Sequence edits in a minibinder against a Chloroflexota DNA ligase family protein

The target was an ATP-dependent DNA ligase family profile domain-containing protein from unclassified Chloroflexota.

Target sequence, possibly a single domain: MSAETPAEPGLARQVLADLRPQAFGRGSPWRIPDPIVEPLWVGVRALAAVDDGEALLVDADGDPIEDLPAIVGSLASAAPGDRLVIDGFLTKQATRSGTGFIWPDEMPSVSRLVLGHRRSDTDATAQKEAAFAARTFTPDDDVAFVVIDLLWLDGTSLLDVPLLERRRILEGVLFESDVVRLGAFVRPPIDRWAASWRVQGFTGITFKAANSRYLPGVENPDWAVGGMPRR

Starting 75-residue minibinder: MVVESIVPNILKRKGNIARLELVFFFDDEDEDGNPYLKAYHGRGTFDLDTGELVIDDVSSDDDDDEYVIVLRRRR

A model of the two together, with the target as the first chain:
């Protein structure tokens, strides 16, 4: 009887079935130690598996996202020789030229909001007035998948690997295309990067501890959100 | 408090209904008194056909109060 070969790594799509994206924590960005800093992407949060010329893109609940054949096709070719699970955003804010793409004019269409304490039944009427038409992913939109994390590679879980190392590994294995992009990140000081992101129309900024572990399906206090500095 | 900006992210879309995670930014100060934009996190649903947004709750980790969003049209 021939010896059993070493165990093959499983398929990324099988691993993906048990993973959910972590949520950003609700804490203050200045409490994040040794951060990496990124713009806050606007779009659809998604996970993807890439296996041997195949890809699967799922929403935050693990259900397939369909009708994106260009993105799925490009993902299938984005990691030749590797199998991986990645985390990212479907967004109009990333383009081939590297120029950020602002959501359509209707999003954010609300120019001013007031945060108040919970109110009586009259607040239901006010909520109706707040409806905004932040639509529309049309077929003509220039949507890309911007990758912000790597969760599994070639049989190895990266959930316990520090975030900065996961990002560096990701840069080495993922090939960008017109519709599959690596998310930018920088280390402090960030003033010039924040100024550039502000001109591109980003309104949020994220601070993530470089040593952060990945916490599938729950809030991670090591990932904080703040508003874009105005200066 | 006046909302300076909102970032909506779609967690799931089923038909024309999108379940959202929302981040609202307000002016605040850090522990040293430096200005920054504080994030509050909320959830909601958005109807892509009607444009109606329903916001369920808004909170921050350092504030135990429940909040609702009171929206004003720009004048």

All structures and binding outcomes were predicted by computer rather than measured.

The first step, I10V/I55V, shortened two isoleucines. In strand 1, binder I10 made backbone hydrogen bonds with target G43 and R45 and lay against V44, while binder I55 in strand 4 had no steady target contact. Per the model, the pair probably boosted affinity. V10 kept these interactions and added target F137, perhaps because a smaller strand-favoring side chain fitted better. This variant became the reference, the design on which further edits were made.

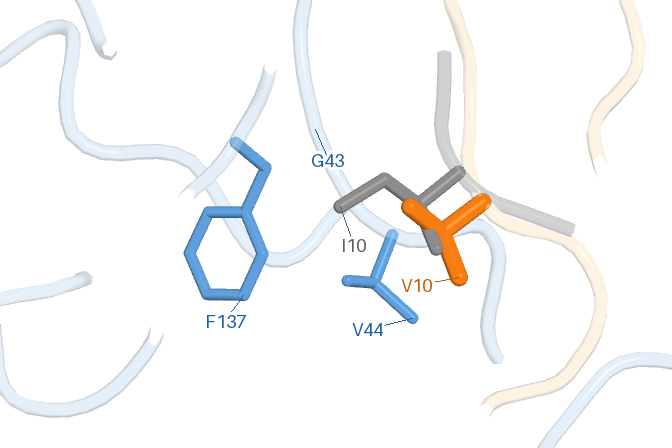
Binder edit I10V, with the old side chain gray, the new one orange, and target G43, V44 and F137 blue. Each close-up shows one of several predicted models, with close polar atoms joined by dashes; some don't hold up in repeat predictions, and the text doesn't count them.

R13H/F25M changed binder R13, away from the interface in strand 1, and F25, which rested in strand 2 against target G204 and V225 to G227. The edits sharply lowered predicted affinity and were dropped. The binder could no longer be placed reliably. A flat ring may suit this glycine-rich surface better than flexible methionine, although F25M was not tested alone.

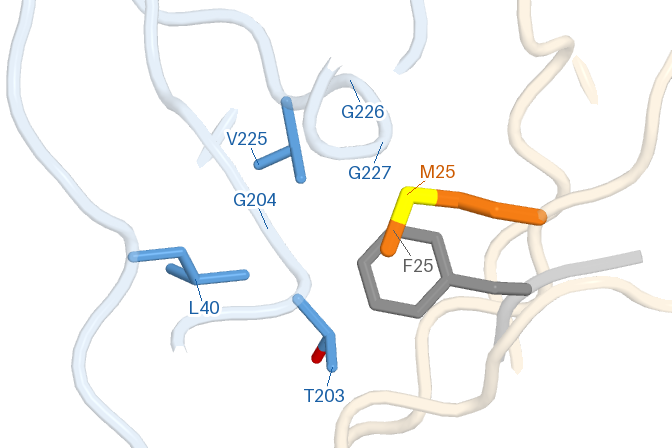
Binder edit F25M with target L40, G204, V225, G226 and G227.

V7K/L53P replaced binder V7, which touched target L40 from strand 1, and binder L53, a strand 4 residue with no target partner. On this prediction, binding would be much weaker, so the reference stood. No dependable complex emerged. Proline may have disrupted the binder's sheet, and lysine brought a charge to a nonpolar contact.

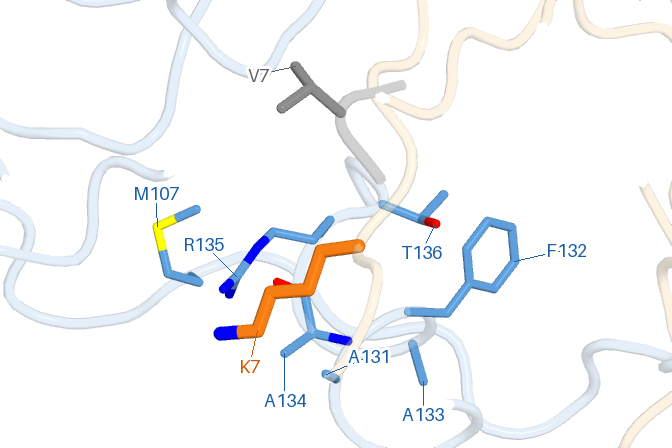
Binder edit V7K, overlaid on the earlier pose, with target M107 and A131 to T136.

The V2D/V10R variant altered strand 1 at binder V2, which had no lasting contact, and V10, which paired with target G43 and R45. It was predicted to be the weaker binder and was set aside. D2 only grazed target R230, and R10 only grazed target R45. The binder shifted, and its N9 lost target W41, G43 and F89, suggesting that a long, charged side chain disturbed the strand pairing.

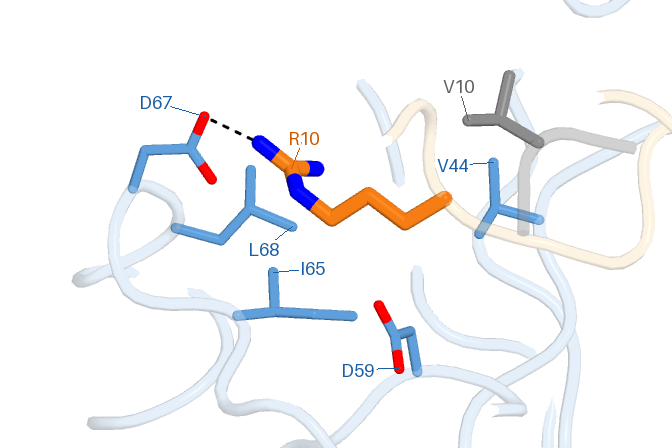
Binder edit V10R, with the old binder overlaid on the new pose, and target V44, D59 and D67.

L37Y/D49Y introduced two tyrosines. Binder L37 in strand 3 touched target G227 and shared a backbone hydrogen bond with it, whereas binder D49 lay in a loop off the interface. Per the model, affinity probably fell steeply, and neither edit was kept. The binding geometry became uncertain, possibly because tyrosine was too bulky beside the target backbone.

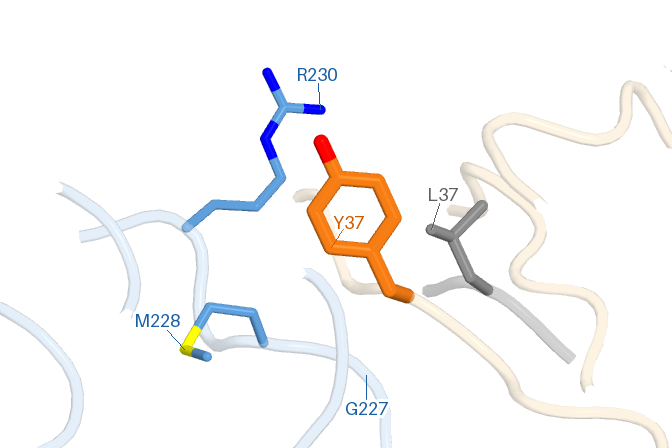
Binder edit L37Y with target G227, M228 and R230.

E21D/L53N shortened binder E21, which brushed target A23 and F24 from strand 2, and made the noncontacting binder L53 polar. The effect was a large drop in computed affinity, and the pair was discarded. No trustworthy pose was found. As this second loss involving L53 needed no proline, the leucine itself may have supported the binder's fold.

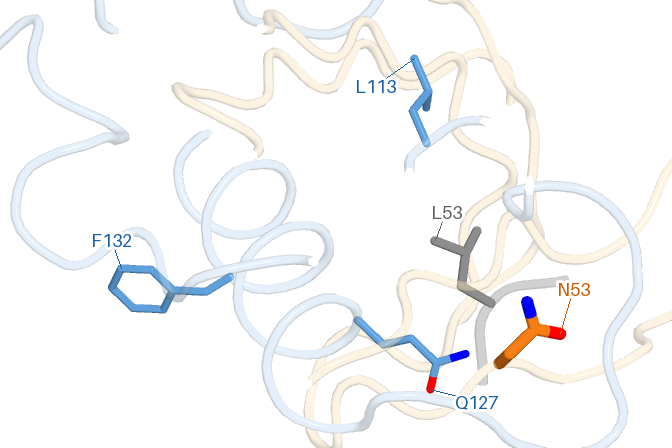
Binder edit L53N with target L113, Q127 and F132.

L22H/V68Y changed binder L22 in strand 2 and V68 in a loop, neither in steady contact with the target. On this prediction, binding would be far weaker, and the reference was retained. The model could not settle on a complex, so contacts offered no explanation. Histidine at position 22 may have upset the binder's internal packing.

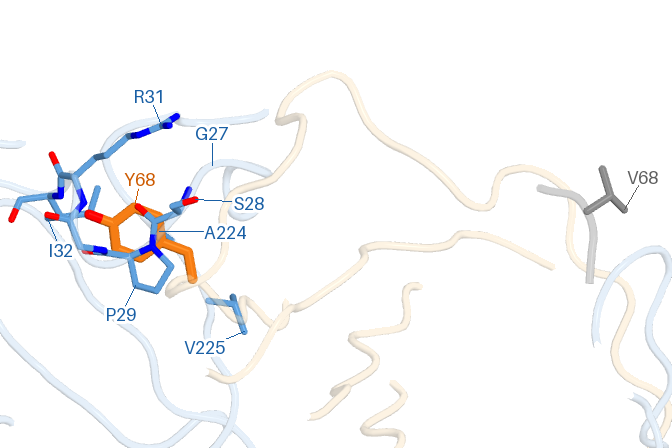
Binder edit V68Y, overlaid on the earlier pose, with target G27 to I32, A224 and V225.

The D61F/V68Y variant combined the same tyrosine with an edit at binder loop residue D61, which lay against target R26 and G27 and hydrogen-bonded to their backbones. It was predicted to be the stronger binder and became the reference. F61 kept the backbone bond to target R26 and covered G27, S28 and W30, plausibly a good surface for a ring. Binder Y68 bonded to the backbone of target G116 and lay along G116 to R119. In the shifted pose, binder A39 met target V225, and binder R43 formed a salt bridge with target E219. The tolerance of V68Y here implicated L22H in the preceding loss.

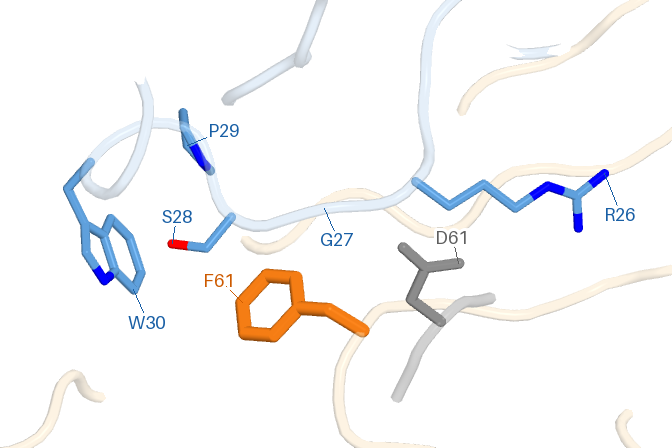
Binder edit D61F with target R26 to W30.

D27Y/F61A replaced binder D27 in strand 2, salt-bridged to target R230, and removed the binder ring covering target G27, S28 and W30. Per the model, this probably lowered affinity, and it was not adopted. Y27 still touched and hydrogen-bonded to target R230, but A61 reached only target R26. The pose moved, and binder E31 lost its salt bridge to target R31. Either the missing ring or the lost charge pairs could have been responsible.

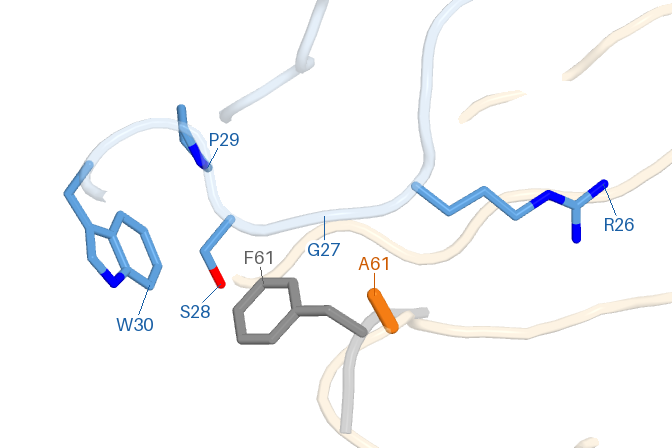
Binder edit F61A with target R26 to W30.

I6V/A39I trimmed binder I6, which touched target V110 from strand 1, and enlarged binder A39, which touched target V225 from strand 3. Together the edits raised predicted affinity, and both entered the reference. V6 had no steady contact, while I39 spanned target V225 and G226. Fuller nonpolar packing there may have outweighed the losses as the binder moved, including the backbone bond between binder L37 and target G227.

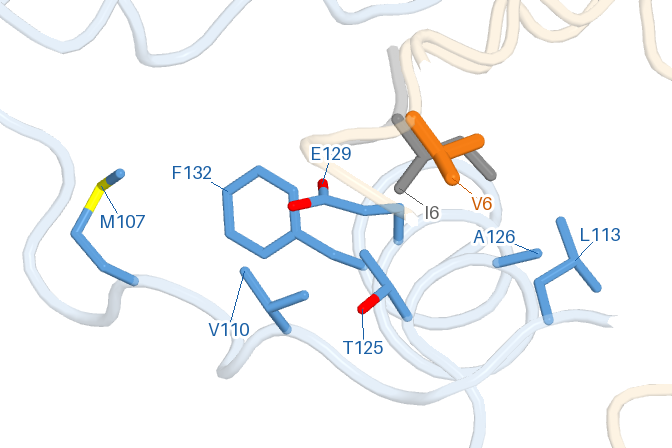
Binder edit I6V with target V110, L113, A126 and E129.

R43D/L71V reversed the charge of binder R43 in strand 3, now close to the similarly positive target R26, and shortened binder L71, which met target L113 from strand 5. On this prediction, binding would be weaker, so the edits were dropped. D43 formed a salt bridge with target R26, but V71 lost its contact. An apparently favorable charge pair was therefore not enough to improve the design.

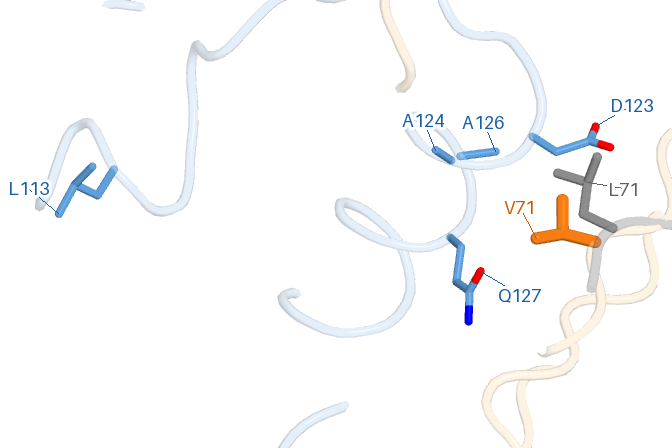
Binder edit L71V with target L113, D123, A124, A126 and Q127.

The Y68V/L71V variant repeated that shortening beside target L113 and removed binder Y68, which engaged target G116 and H117. It was predicted to be neither stronger nor weaker, leaving the reference in place. Neither valine held a target contact, and binder V3 also lost target L113. These contacts thus seemed dispensable, which made R43D the likelier cause of the preceding loss despite its salt bridge.

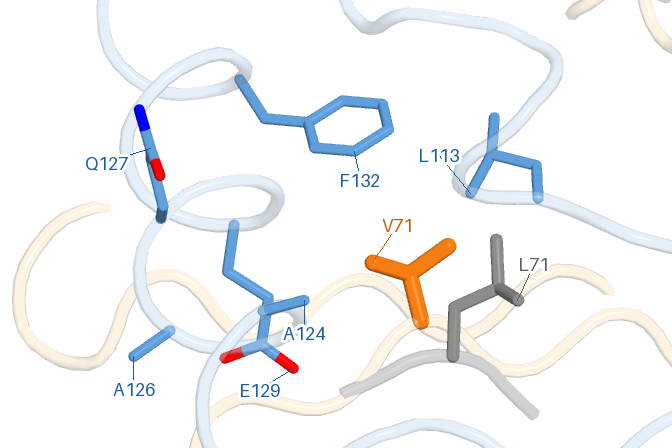
Binder edit L71V with target L113, A126, E129 and F132.

H41L/L53Q changed binder H41, set against target R26 and V225 in strand 3, and the noncontacting binder L53. Per the model, affinity probably dropped greatly, and the variant was rejected. Its placement on the target was unresolved. Proline, asparagine and glutamine at position 53 had all accompanied large losses, consistent with a structural role for leucine, though each came with a second edit.

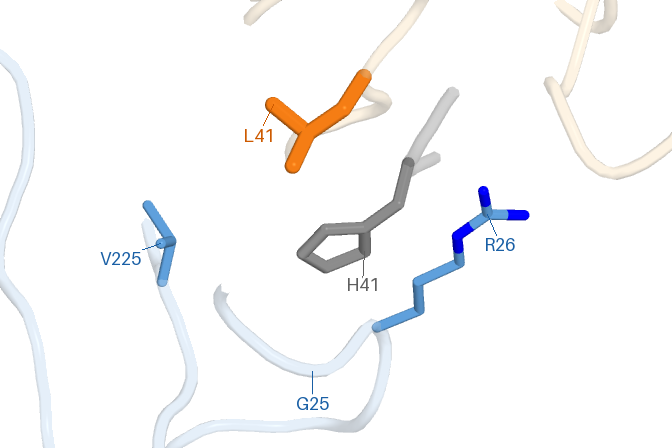
Binder edit H41L with target G25, R26 and V225.

R13L/Y68Q replaced binder R13, now in glancing contact with target R135 and T136, and binder Y68, beside target G116 and H117. The edits left computed affinity about unchanged and were not carried forward. L13 reached target F137, while Q68 only skimmed target H117 and R118. Binder F25 also lost target L40 as the pose shifted, so gains and losses may have cancelled.

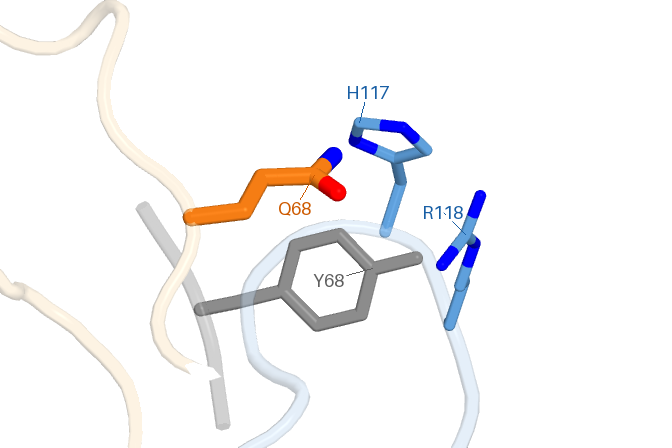
Binder edit Y68Q, with the old binder overlaid on the new pose, and target H117 and R118.

V7S/R73P altered binder V7, which leaned on target L40 and V42, and binder R73, a loop residue without a steady partner. On this prediction, binding would be little different, and the reference stayed. S7 hydrogen-bonded to target T203 and P73 touched target P108, perhaps offsetting the lost packing. Position 7 thus appeared to accept a small polar residue.

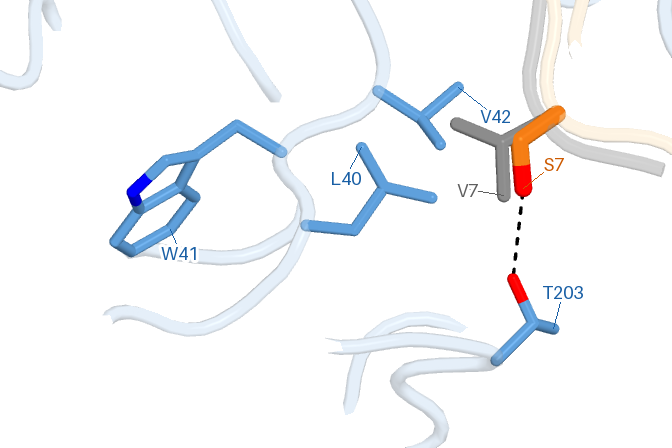
Binder edit V7S with target L40, W41, V42 and T203.

The E4K/P35R variant added positive charge at binder E4 in strand 1, salt-bridged to target R230, and binder P35 in strand 3, which had no contact. It was modelled as binding about as strongly as the reference and did not replace it. K4 sat near the like charge of target R230, and R35 found no partner. The salt bridge seemed to contribute little, as is common for charge pairs exposed to water.

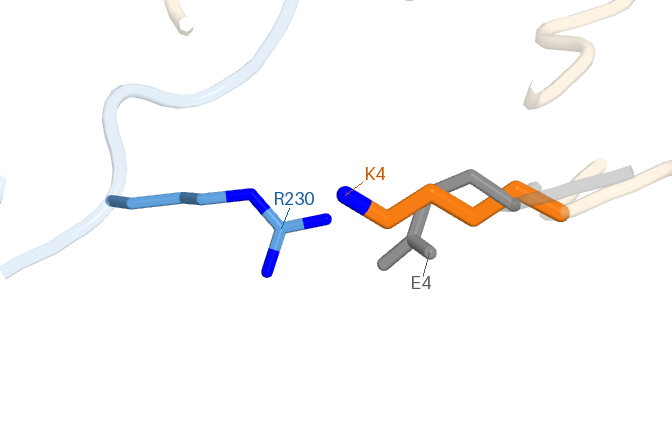
Binder edit E4K with target R230.

P8K/R19H replaced binder P8, against target V42 in strand 1, and binder R19 in strand 2, salt-bridged to target D61. Per the model, the pair probably lowered affinity severely, and it was discarded. No reliable bound structure was obtained. A charge beside nonpolar target V42, loss of the salt bridge, or both could explain the result.

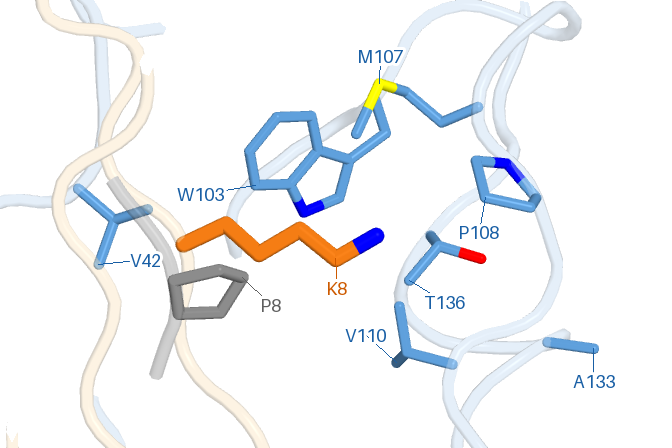
Binder edit P8K with target V42, W103, M107 and V110.

The best design was the reference from the tenth step, carrying I6V/I10V/A39I/I55V/D61F/V68Y. It had a confidently modelled interface and was predicted to bind far better than the starting design.

Final sequence: MVVESVVPNVLKRKGNIARLELVFFFDDEDEDGNPYLKIYHGRGTFDLDTGELVVDDVSSFDDDDEYYIVLRRRR

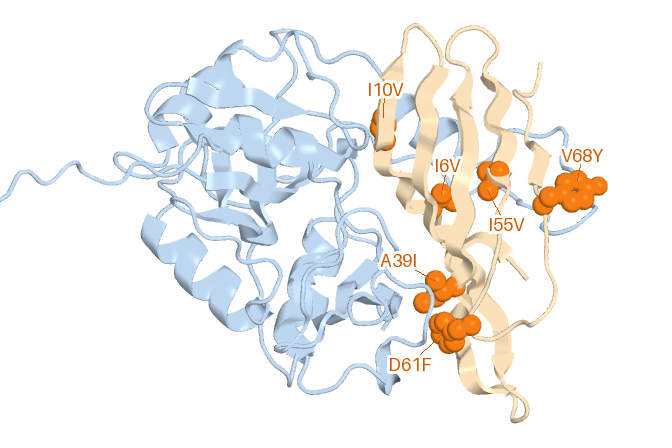
The final complex, with the target pale blue, the binder pale orange, and side chains that differ from the start as orange spheres.

Overall, the predictions favored a binder whose first strand paired with target G43 and R45, with a compact valine rather than arginine at position 10. Nearby, the best design kept binder P8 against target V42, and positive binder K12 and R19 facing target D59, D61 and D63. Nonpolar bulk appeared to suit target V225 to G227, supplied by binder F25, L37 and I39 with H41 alongside. An aromatic ring at binder position 61 appeared to suit the target surface from G27 to W30. Binder positions 4, 7, 68 and 71 tolerated at least some substitution.

The predictions disfavored variants with proline or polar residues at binder position 53, histidine at 22, methionine at 25, tyrosine at 37, aspartate at 43, or the P8K/R19H pair. Because every step changed two residues, these assignments remain inferences. The favored design preserved the strand pairing, covered the target's glycine-rich surfaces with well-fitted hydrophobic side chains, and kept the leucines that probably held the binder's fold together.